Side-chain changes in a minibinder designed against a PTS EIIA protein

The target is a PTS EIIA type-2 domain-containing protein from Lacticaseibacillus.

Target sequence: MFALLKKQVLVNVELKDPSELTAIAKVASFAGEKLDLASQTLRSGFLASEASGARIVSGHIALTHASSPDVKKVEVVIVNFDAAIAWGENAQVDTVVGVIVPESADTDAAMQAVLGKLESWKA

Starting binder sequence: QSAFDALFARFAGRFGPEEREPLKPIIRRIMRRMERQAKDDDDDDDEEEEILEILEDEFERFFRQ

Predicted starting complex, target first:
Amino acid sequence: MFALLKKQVLVNVELKDPSELTAIAKVASFAGEKLDLASQTLRSGFLASEASGARIVSGHIALTHASSPDVKKVEVVIVNFDAAIAWGENAQVDTVVGVIVPESADTDAAMQAVLGKLESWKA
Amino acid sequence: QSAFDALFARFAGRFGPEEREPLKPIIRRIMRRMERQAKDDDDDDDEEEEILEILEDEFERFFRQ
Repeated sequence: MFALLKKQVLVNVELKDPSELTAIAKVASFAGEKLDLASQTLRSGFLASEASGARIVSGHIALTHASSPDVKKVEVVIVNFDAAIAWGENAQVDTVVGVIVPESADTDAAMQAVLGKLESWKA
Repeated sequence: QSAFDALFARFAGRFGPEEREPLKPIIRRIMRRMERQAKDDDDDDDEEEEILEILEDEFERFFRQ
């Protein structure tokens, strides 16, 4: 049920003193604004995702997820920063992909579907 | 560890209840990364104190977003 994924994209983001934490907060704020969701709930979900381990795609993309009771479909936000951000143990990323998953959906399936789409989107 | 616990306790009221435990491993990863970058320092206690000051600034920016 993830064949038609929608995305919201924010590019050229300047983040003063960029860090994994401030980038997560920015992604949650962007997603909350665009999707009319509580950004603090998204922030909490993204933190839980990163606590279970960082997921780096193509060497420069951090992939993270949050569950929300207020979405009916998997939603994807993509935030591109204008500087590299240290992420996880040893990675540097310039792009964060946030996957917002309905509570009724399988998070692992949603993440795999987004991974497939990222190859198509060439992000 | 106890310095990490003290820093975390200072900001605990600003985190939602669901954020407190997930932040611990994330912050530990960030601290390990900073310690690798600061290996030229001669005193581990001074190094830890400097890292905690940087983390405090990151927490302030995190909540300002």

All structures and binding outcomes described here are computational predictions rather than measurements.

The first mutant carries Ile26Glu in the binder's second helix. The starting design, which serves as the baseline, has no reliable placement on the target, so Ile26 has no assignable partners. The result is a predicted loss. The mutant cannot be placed either, leaving no contacts to explain the difference.

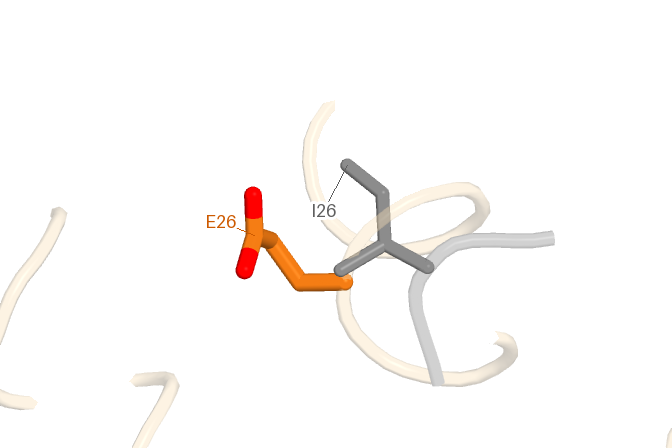
Ile26Glu, with the old side chain in gray and the new one in orange; target residues, blue in these close-ups, are too distant to appear. Only one of the repeated predictions is pictured each time, with dashes for its possible hydrogen bonds; a bond that most other predictions lack is treated as absent in the text.

Arg33Glu reverses a charge on the same helix, again at a residue without defined partners. This mutant is expected to be a weaker binder. Its position remains uncertain, and the cause is unclear.

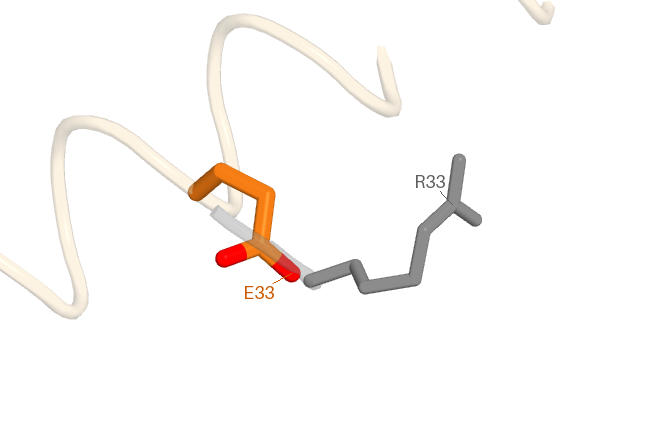
Arg33Glu, with no target residue near enough to be drawn.

Gly16Pro alters a binder loop whose glycine likewise has no established contacts. It brings a predicted gain and becomes the baseline. The binder now adopts a defined pose, with Pro16 grazing the target's Gln40 and Arg43. Such light contact suggests an indirect benefit: proline restricts the backbone and may steady the approach to the second helix.

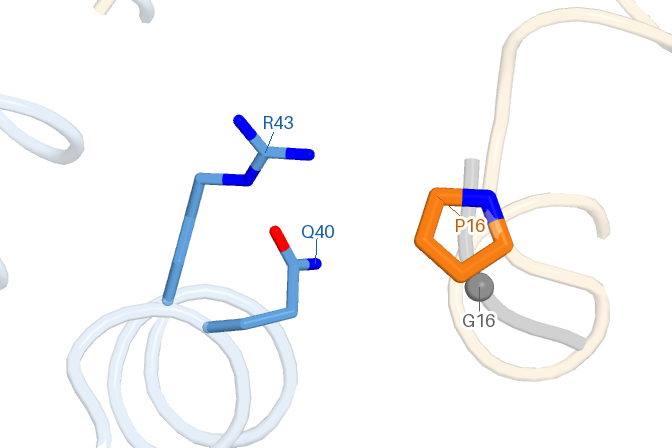
Gly16Pro beside target Gln40 and Arg43.

The next mutant combines Glu19Lys, Arg29Tyr and Phe62Met. Glu19 forms a salt bridge with target Arg43, hydrogen bonds to Gln40 and Ser44, and rests against Leu47. Arg29 pairs with target Glu20 and Glu50, hydrogen bonds to the Glu50 backbone, and lies along Gly88 and Glu89. Phe62, in the third helix, packs against target Leu21, Ala25, Arg43 and Leu47. A large predicted loss follows, and the pose becomes unreliable. Lysine could repel Arg43, tyrosine cannot form salt bridges, and methionine lacks the flat ring, but their effects cannot be separated.

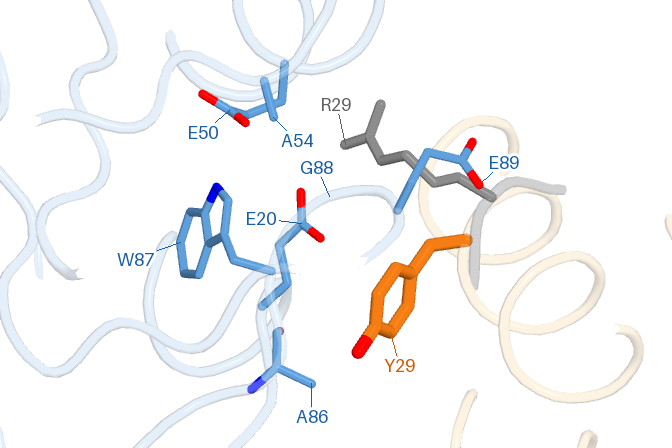
Arg29Tyr, overlaid on the baseline pose, near target Glu20, Glu50, Gly88 and Glu89.

Arg32Ala shortens a binder side chain that forms a salt bridge with target Glu89. The mutant is expected to be a weaker binder and has no dependable pose. The charge pair probably helps secure the helix against this target loop.

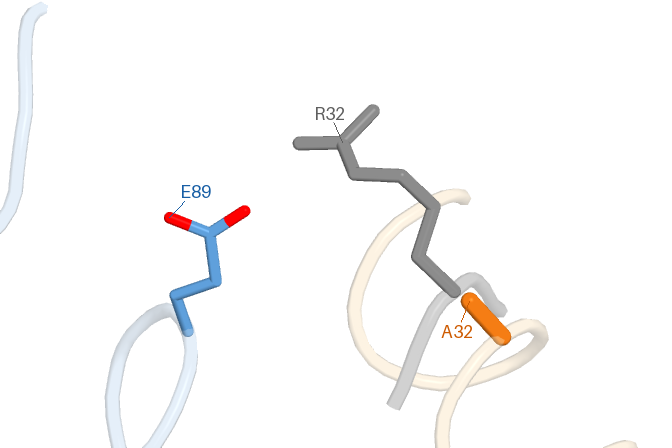
Arg32Ala and target Glu89.

Arg29Leu places a hydrophobic residue where arginine engages target Glu20 and Glu50. The predicted loss is large, and the binder can no longer be placed with confidence. Leucine supplies neither positive charge nor side-chain hydrogen bonds, which likely makes it a poor match for this acidic patch.

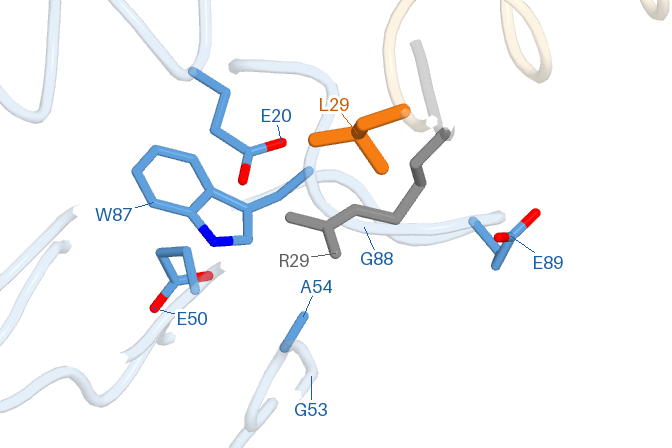
Arg29Leu, overlaid on the baseline pose, among target Glu20, Glu50, Gly88 and Glu89.

Pro22Val changes a second-helix residue that sits against target Leu47 and Ala48. It gives a predicted loss, with no settled pose. Since valine is also nonpolar, the compact shape of proline or its constraint on the backbone may be what matters.

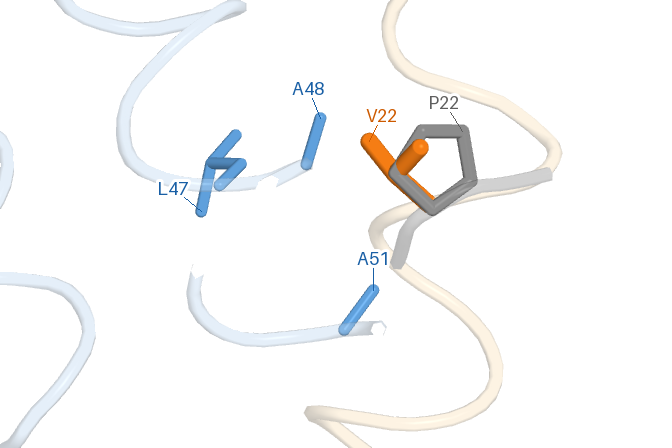
Pro22Val with target Leu47, Ala48 and Ala51.

Arg29Ala trims the arginine that reaches target Glu20 and Glu50 to a methyl group. A weaker binder is expected, although the drop is smaller than with leucine. The pose is again uncertain. Both substitutions remove the charge and hydrogen bonding, and leucine may pay an added cost for putting nonpolar bulk among polar groups.

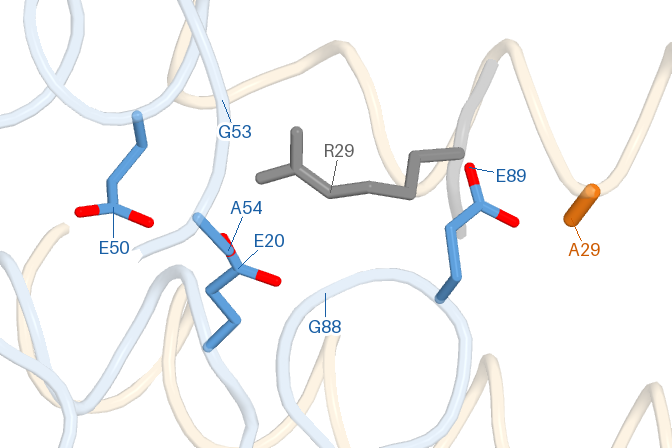
Arg29Ala, overlaid on the baseline pose, near target Glu20, Glu50, Gly88 and Glu89.

Ile26Met, Arg32Leu and Phe62Trp are introduced together. Ile26 lies against target Leu47, Glu50 and Ala51, Arg32 pairs with Glu89, and Phe62 covers the patch around Leu21 and Leu47. The combination produces a large predicted loss and no credible pose. Removing the Arg32 charge plausibly contributes, as with alanine, while the longer methionine and bulkier tryptophan may fit poorly.

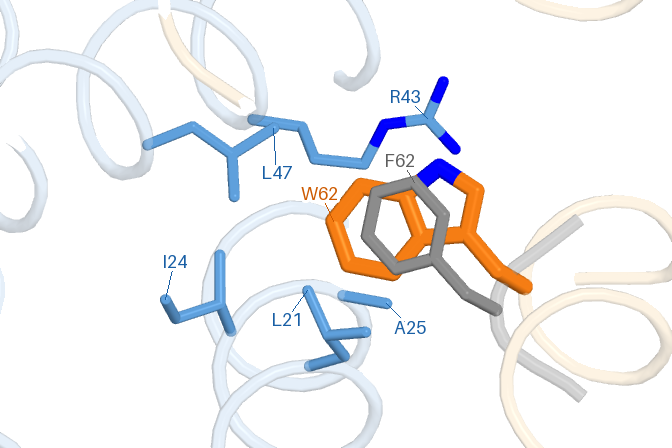
Phe62Trp amid target Leu21, Ala25, Arg43 and Leu47.

Arg61Glu reverses the charge of a third-helix residue that forms a salt bridge with target Asp17. The mutant is expected to be a stronger binder and replaces the baseline. Glu61 contacts target Thr22 but also sits near the like charge of Asp17, so local electrostatics do not explain the result. Elsewhere, binder Ile26 reaches target Leu21, and binder Arg33 meets Trp87 and hydrogen bonds to the Ala86 backbone, while binder Arg36 loses its salt bridge to Glu89. A favorable resettling of the binder may outweigh the lost charge pairs.

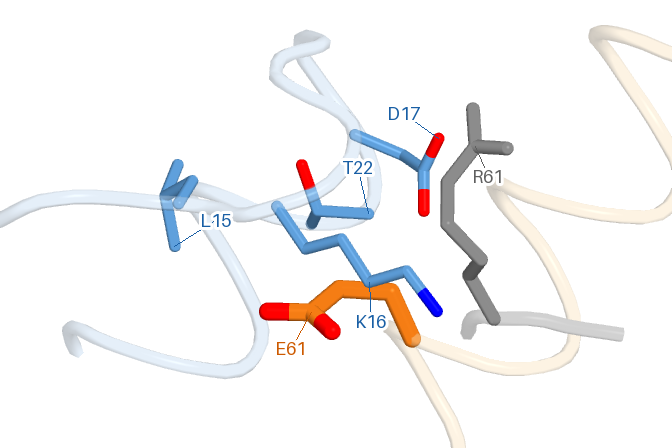
Arg61Glu with target Lys16, Asp17 and Thr22.

Another mutant joins Glu19Trp, Arg32Trp and Arg33Gln. These binder residues form salt bridges with target Arg43, Glu89 and Glu20, respectively, and Arg33 also hydrogen bonds to the backbone of Ala86 and Gly88. The outcome is a large predicted loss, without a trustworthy pose. Neutralizing all these charges probably matters, and the tryptophans may add crowding, but no individual mutation can be blamed.

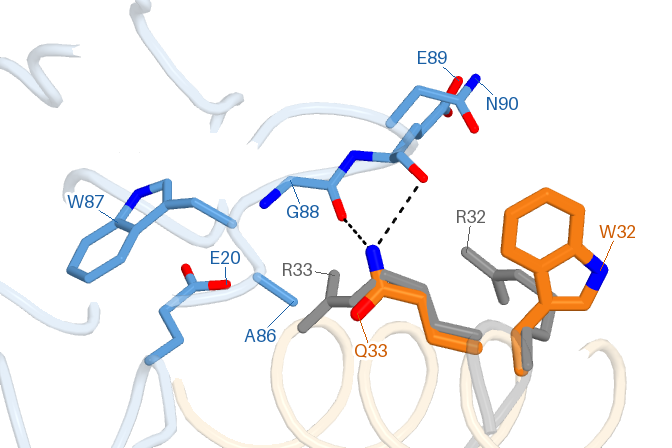
Arg33Gln and Arg32Trp near target Glu20, Ala86, Trp87, Gly88 and Glu89.

Glu19Pro, Arg33Met and Phe62Leu alter the binder's contacts with target Arg43 and Ser44, with Glu20 and the Ala86 and Gly88 backbone, and with the Leu21 and Leu47 patch, respectively. This mutant is expected to be a much weaker binder, and its placement is unresolved. Lost salt bridges, a proline within the helix and a smaller side chain at position 62 could each contribute.

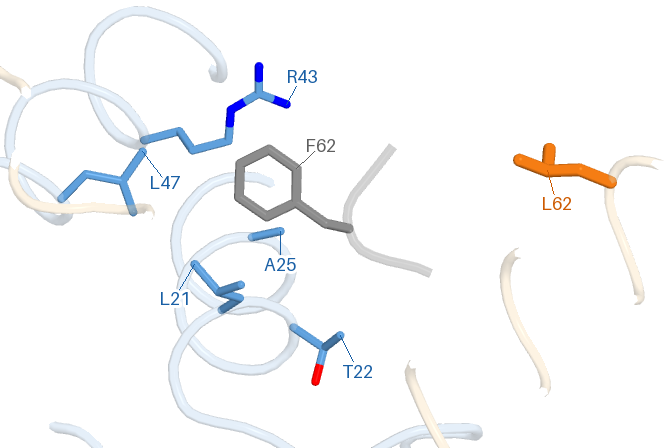
Phe62Leu, overlaid on the baseline pose, with target Leu21, Ala25, Arg43 and Leu47.

Pro25Lys, Glu58Tyr and Arg64Glu come next. Pro25 rests on target Ala51, Glu58 hydrogen bonds to Ser19, and Arg64 has no persistent partner. Together they yield a predicted gain, and all are carried forward. Lys25 keeps the Ala51 contact, Tyr58 spreads over target Asp17, Ser19 and Thr22, and Glu64 pairs with target Lys16. Binder Ile27 now reaches Leu21, while binder Phe59 leaves it and binder Arg33 leaves Trp87. The broad ring, the new charge pair or a more regular helix without proline could account for the improvement.

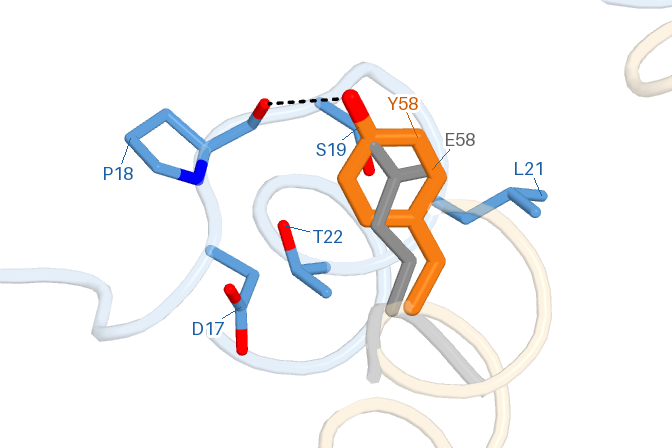
Glu58Tyr against target Asp17, Pro18, Ser19 and Thr22.

Ala6Arg and Phe63Val change a first-helix residue with no lasting target contact and a third-helix residue that only brushes target Arg43. The pair is expected to make a stronger binder and enters the baseline. Arg6 makes no regular contact either, and Val63 still only brushes Arg43. However, binder Leu23 gains packing on target Leu21, and the backbone of binder Phe62 gains a hydrogen bond to Arg43, while binder Arg29 gives up its Glu20 salt bridge. The benefit appears indirect and cannot be assigned to either mutation.

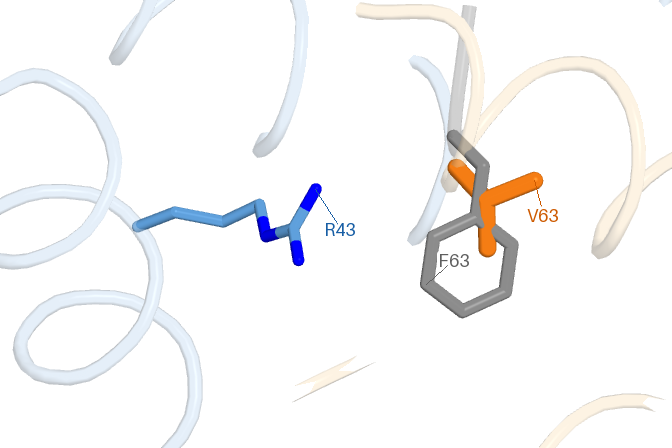
Phe63Val beside target Arg43.

Phe59Leu replaces a third-helix residue that by now has no consistent target contact. Predicted binding is essentially unchanged, and the baseline is retained. Leu59 skims target Leu21, and binder Asp57 loses its packing on Asp17. The aromatic ring seems dispensable here.

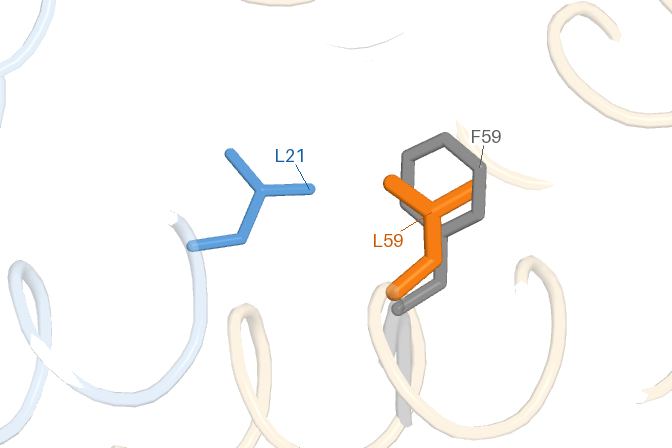
Phe59Leu near target Leu21.

Ile26Phe enlarges a binder side chain nestled among target Leu21, Leu47, Glu50 and Ala51. It causes a large predicted loss. Phe26 keeps Leu47 and Glu50 but trades Leu21 and Ala51 for Glu20 and Ile24. Binder Ile27 also loses Leu21, although binder Arg29 regains its Glu20 salt bridge. The ring probably cannot fit where isoleucine does and disturbs the neighboring packing.

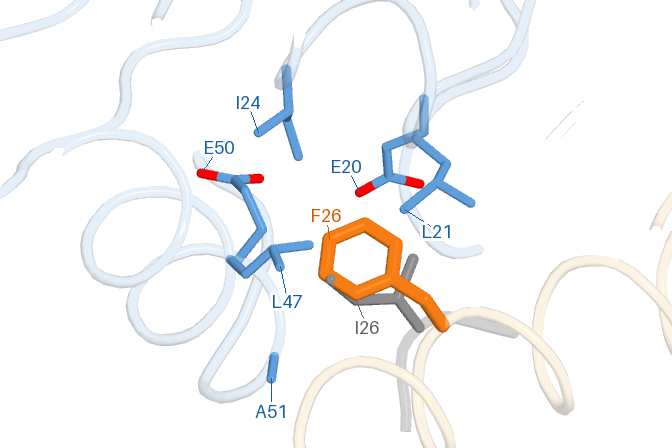
Ile26Phe among target Glu20, Leu21, Ile24, Leu47, Glu50 and Ala51.

Asp57Pro removes a third-helix carboxylate that lies against the similarly charged target Asp17. The mutant is expected to be a weaker binder. Pro57 makes only marginal contact with Asp17. Binder Tyr58 packs on target Pro18 but loses its hydrogen bond to that residue's backbone, and binder Leu23 and Ile26 lose Leu21 and Ala51, respectively. The Arg29 salt bridge to target Glu20 returns here too. Proline likely distorts the helix enough to outweigh any relief of repulsion.

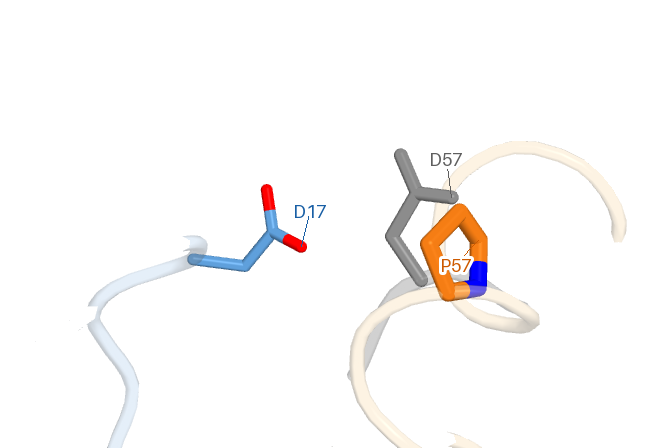
Asp57Pro and target Asp17.

Leu23Val shortens a second-helix side chain that contacts target Leu21 and Leu47. There is no appreciable predicted change, so leucine stays. Val23 preserves both contacts, although binder Ile26 loses Leu21, suggesting some tolerance for a smaller aliphatic residue.

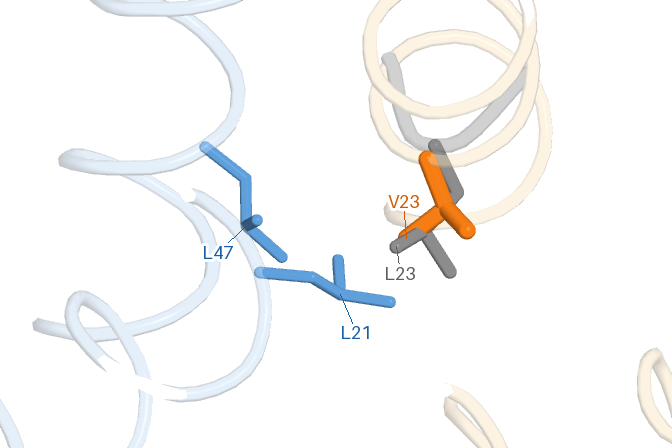
Leu23Val with target Leu21 and Leu47.

The best design overall carries Ala6Arg, Gly16Pro, Pro25Lys, Glu58Tyr, Arg61Glu, Phe63Val and Arg64Glu. It has a confidently modelled interface and is expected to be a much stronger binder than the starting design.

Final binder sequence: QSAFDRLFARFAGRFPPEEREPLKKIIRRIMRRMERQAKDDDDDDDEEEEILEILEDYFEEFVEQ

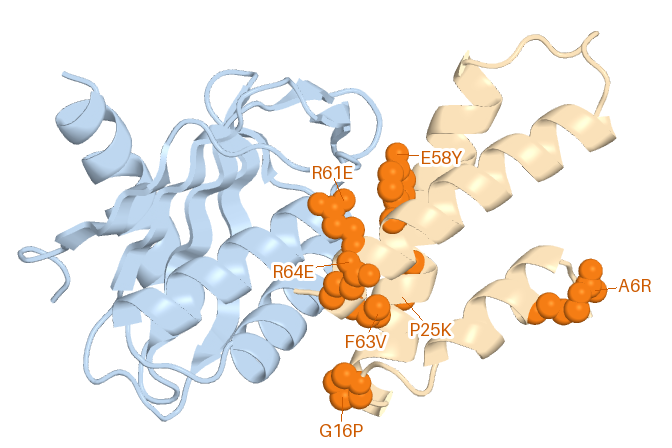
The final complex, with the target in pale blue, the binder in pale orange and the side chains that differ from the start as orange spheres.

The predictions favor a binder whose second and third helices cover the target's nonpolar patch at Leu21, Leu47 and Ala51. This calls for proline at binder position 22, isoleucine at 26 and leucine or valine at 23. Phe62 completes the packing, although it is only ever changed alongside other residues. Proline at 16 appears to help establish the pose.

Around this center, the predictions favor binder arginines at 29, 32 and 33, facing target Glu50, Glu89 and Glu20 and nearby backbone groups, with single mutations in a defined pose supporting 29 and 32. Binder Glu19 complements target Arg43 and Ser44, and Tyr58 covers the loop from Asp17 to Ser19, though neither is tested alone. Glutamate is preferred to arginine at binder position 61 despite the nearby target Asp17, so charge matching alone is an incomplete guide. The changes to avoid are neutralizing the binder's interface arginines, placing phenylalanine or glutamate at 26, exchanging Pro22 for valine, and introducing proline at 57.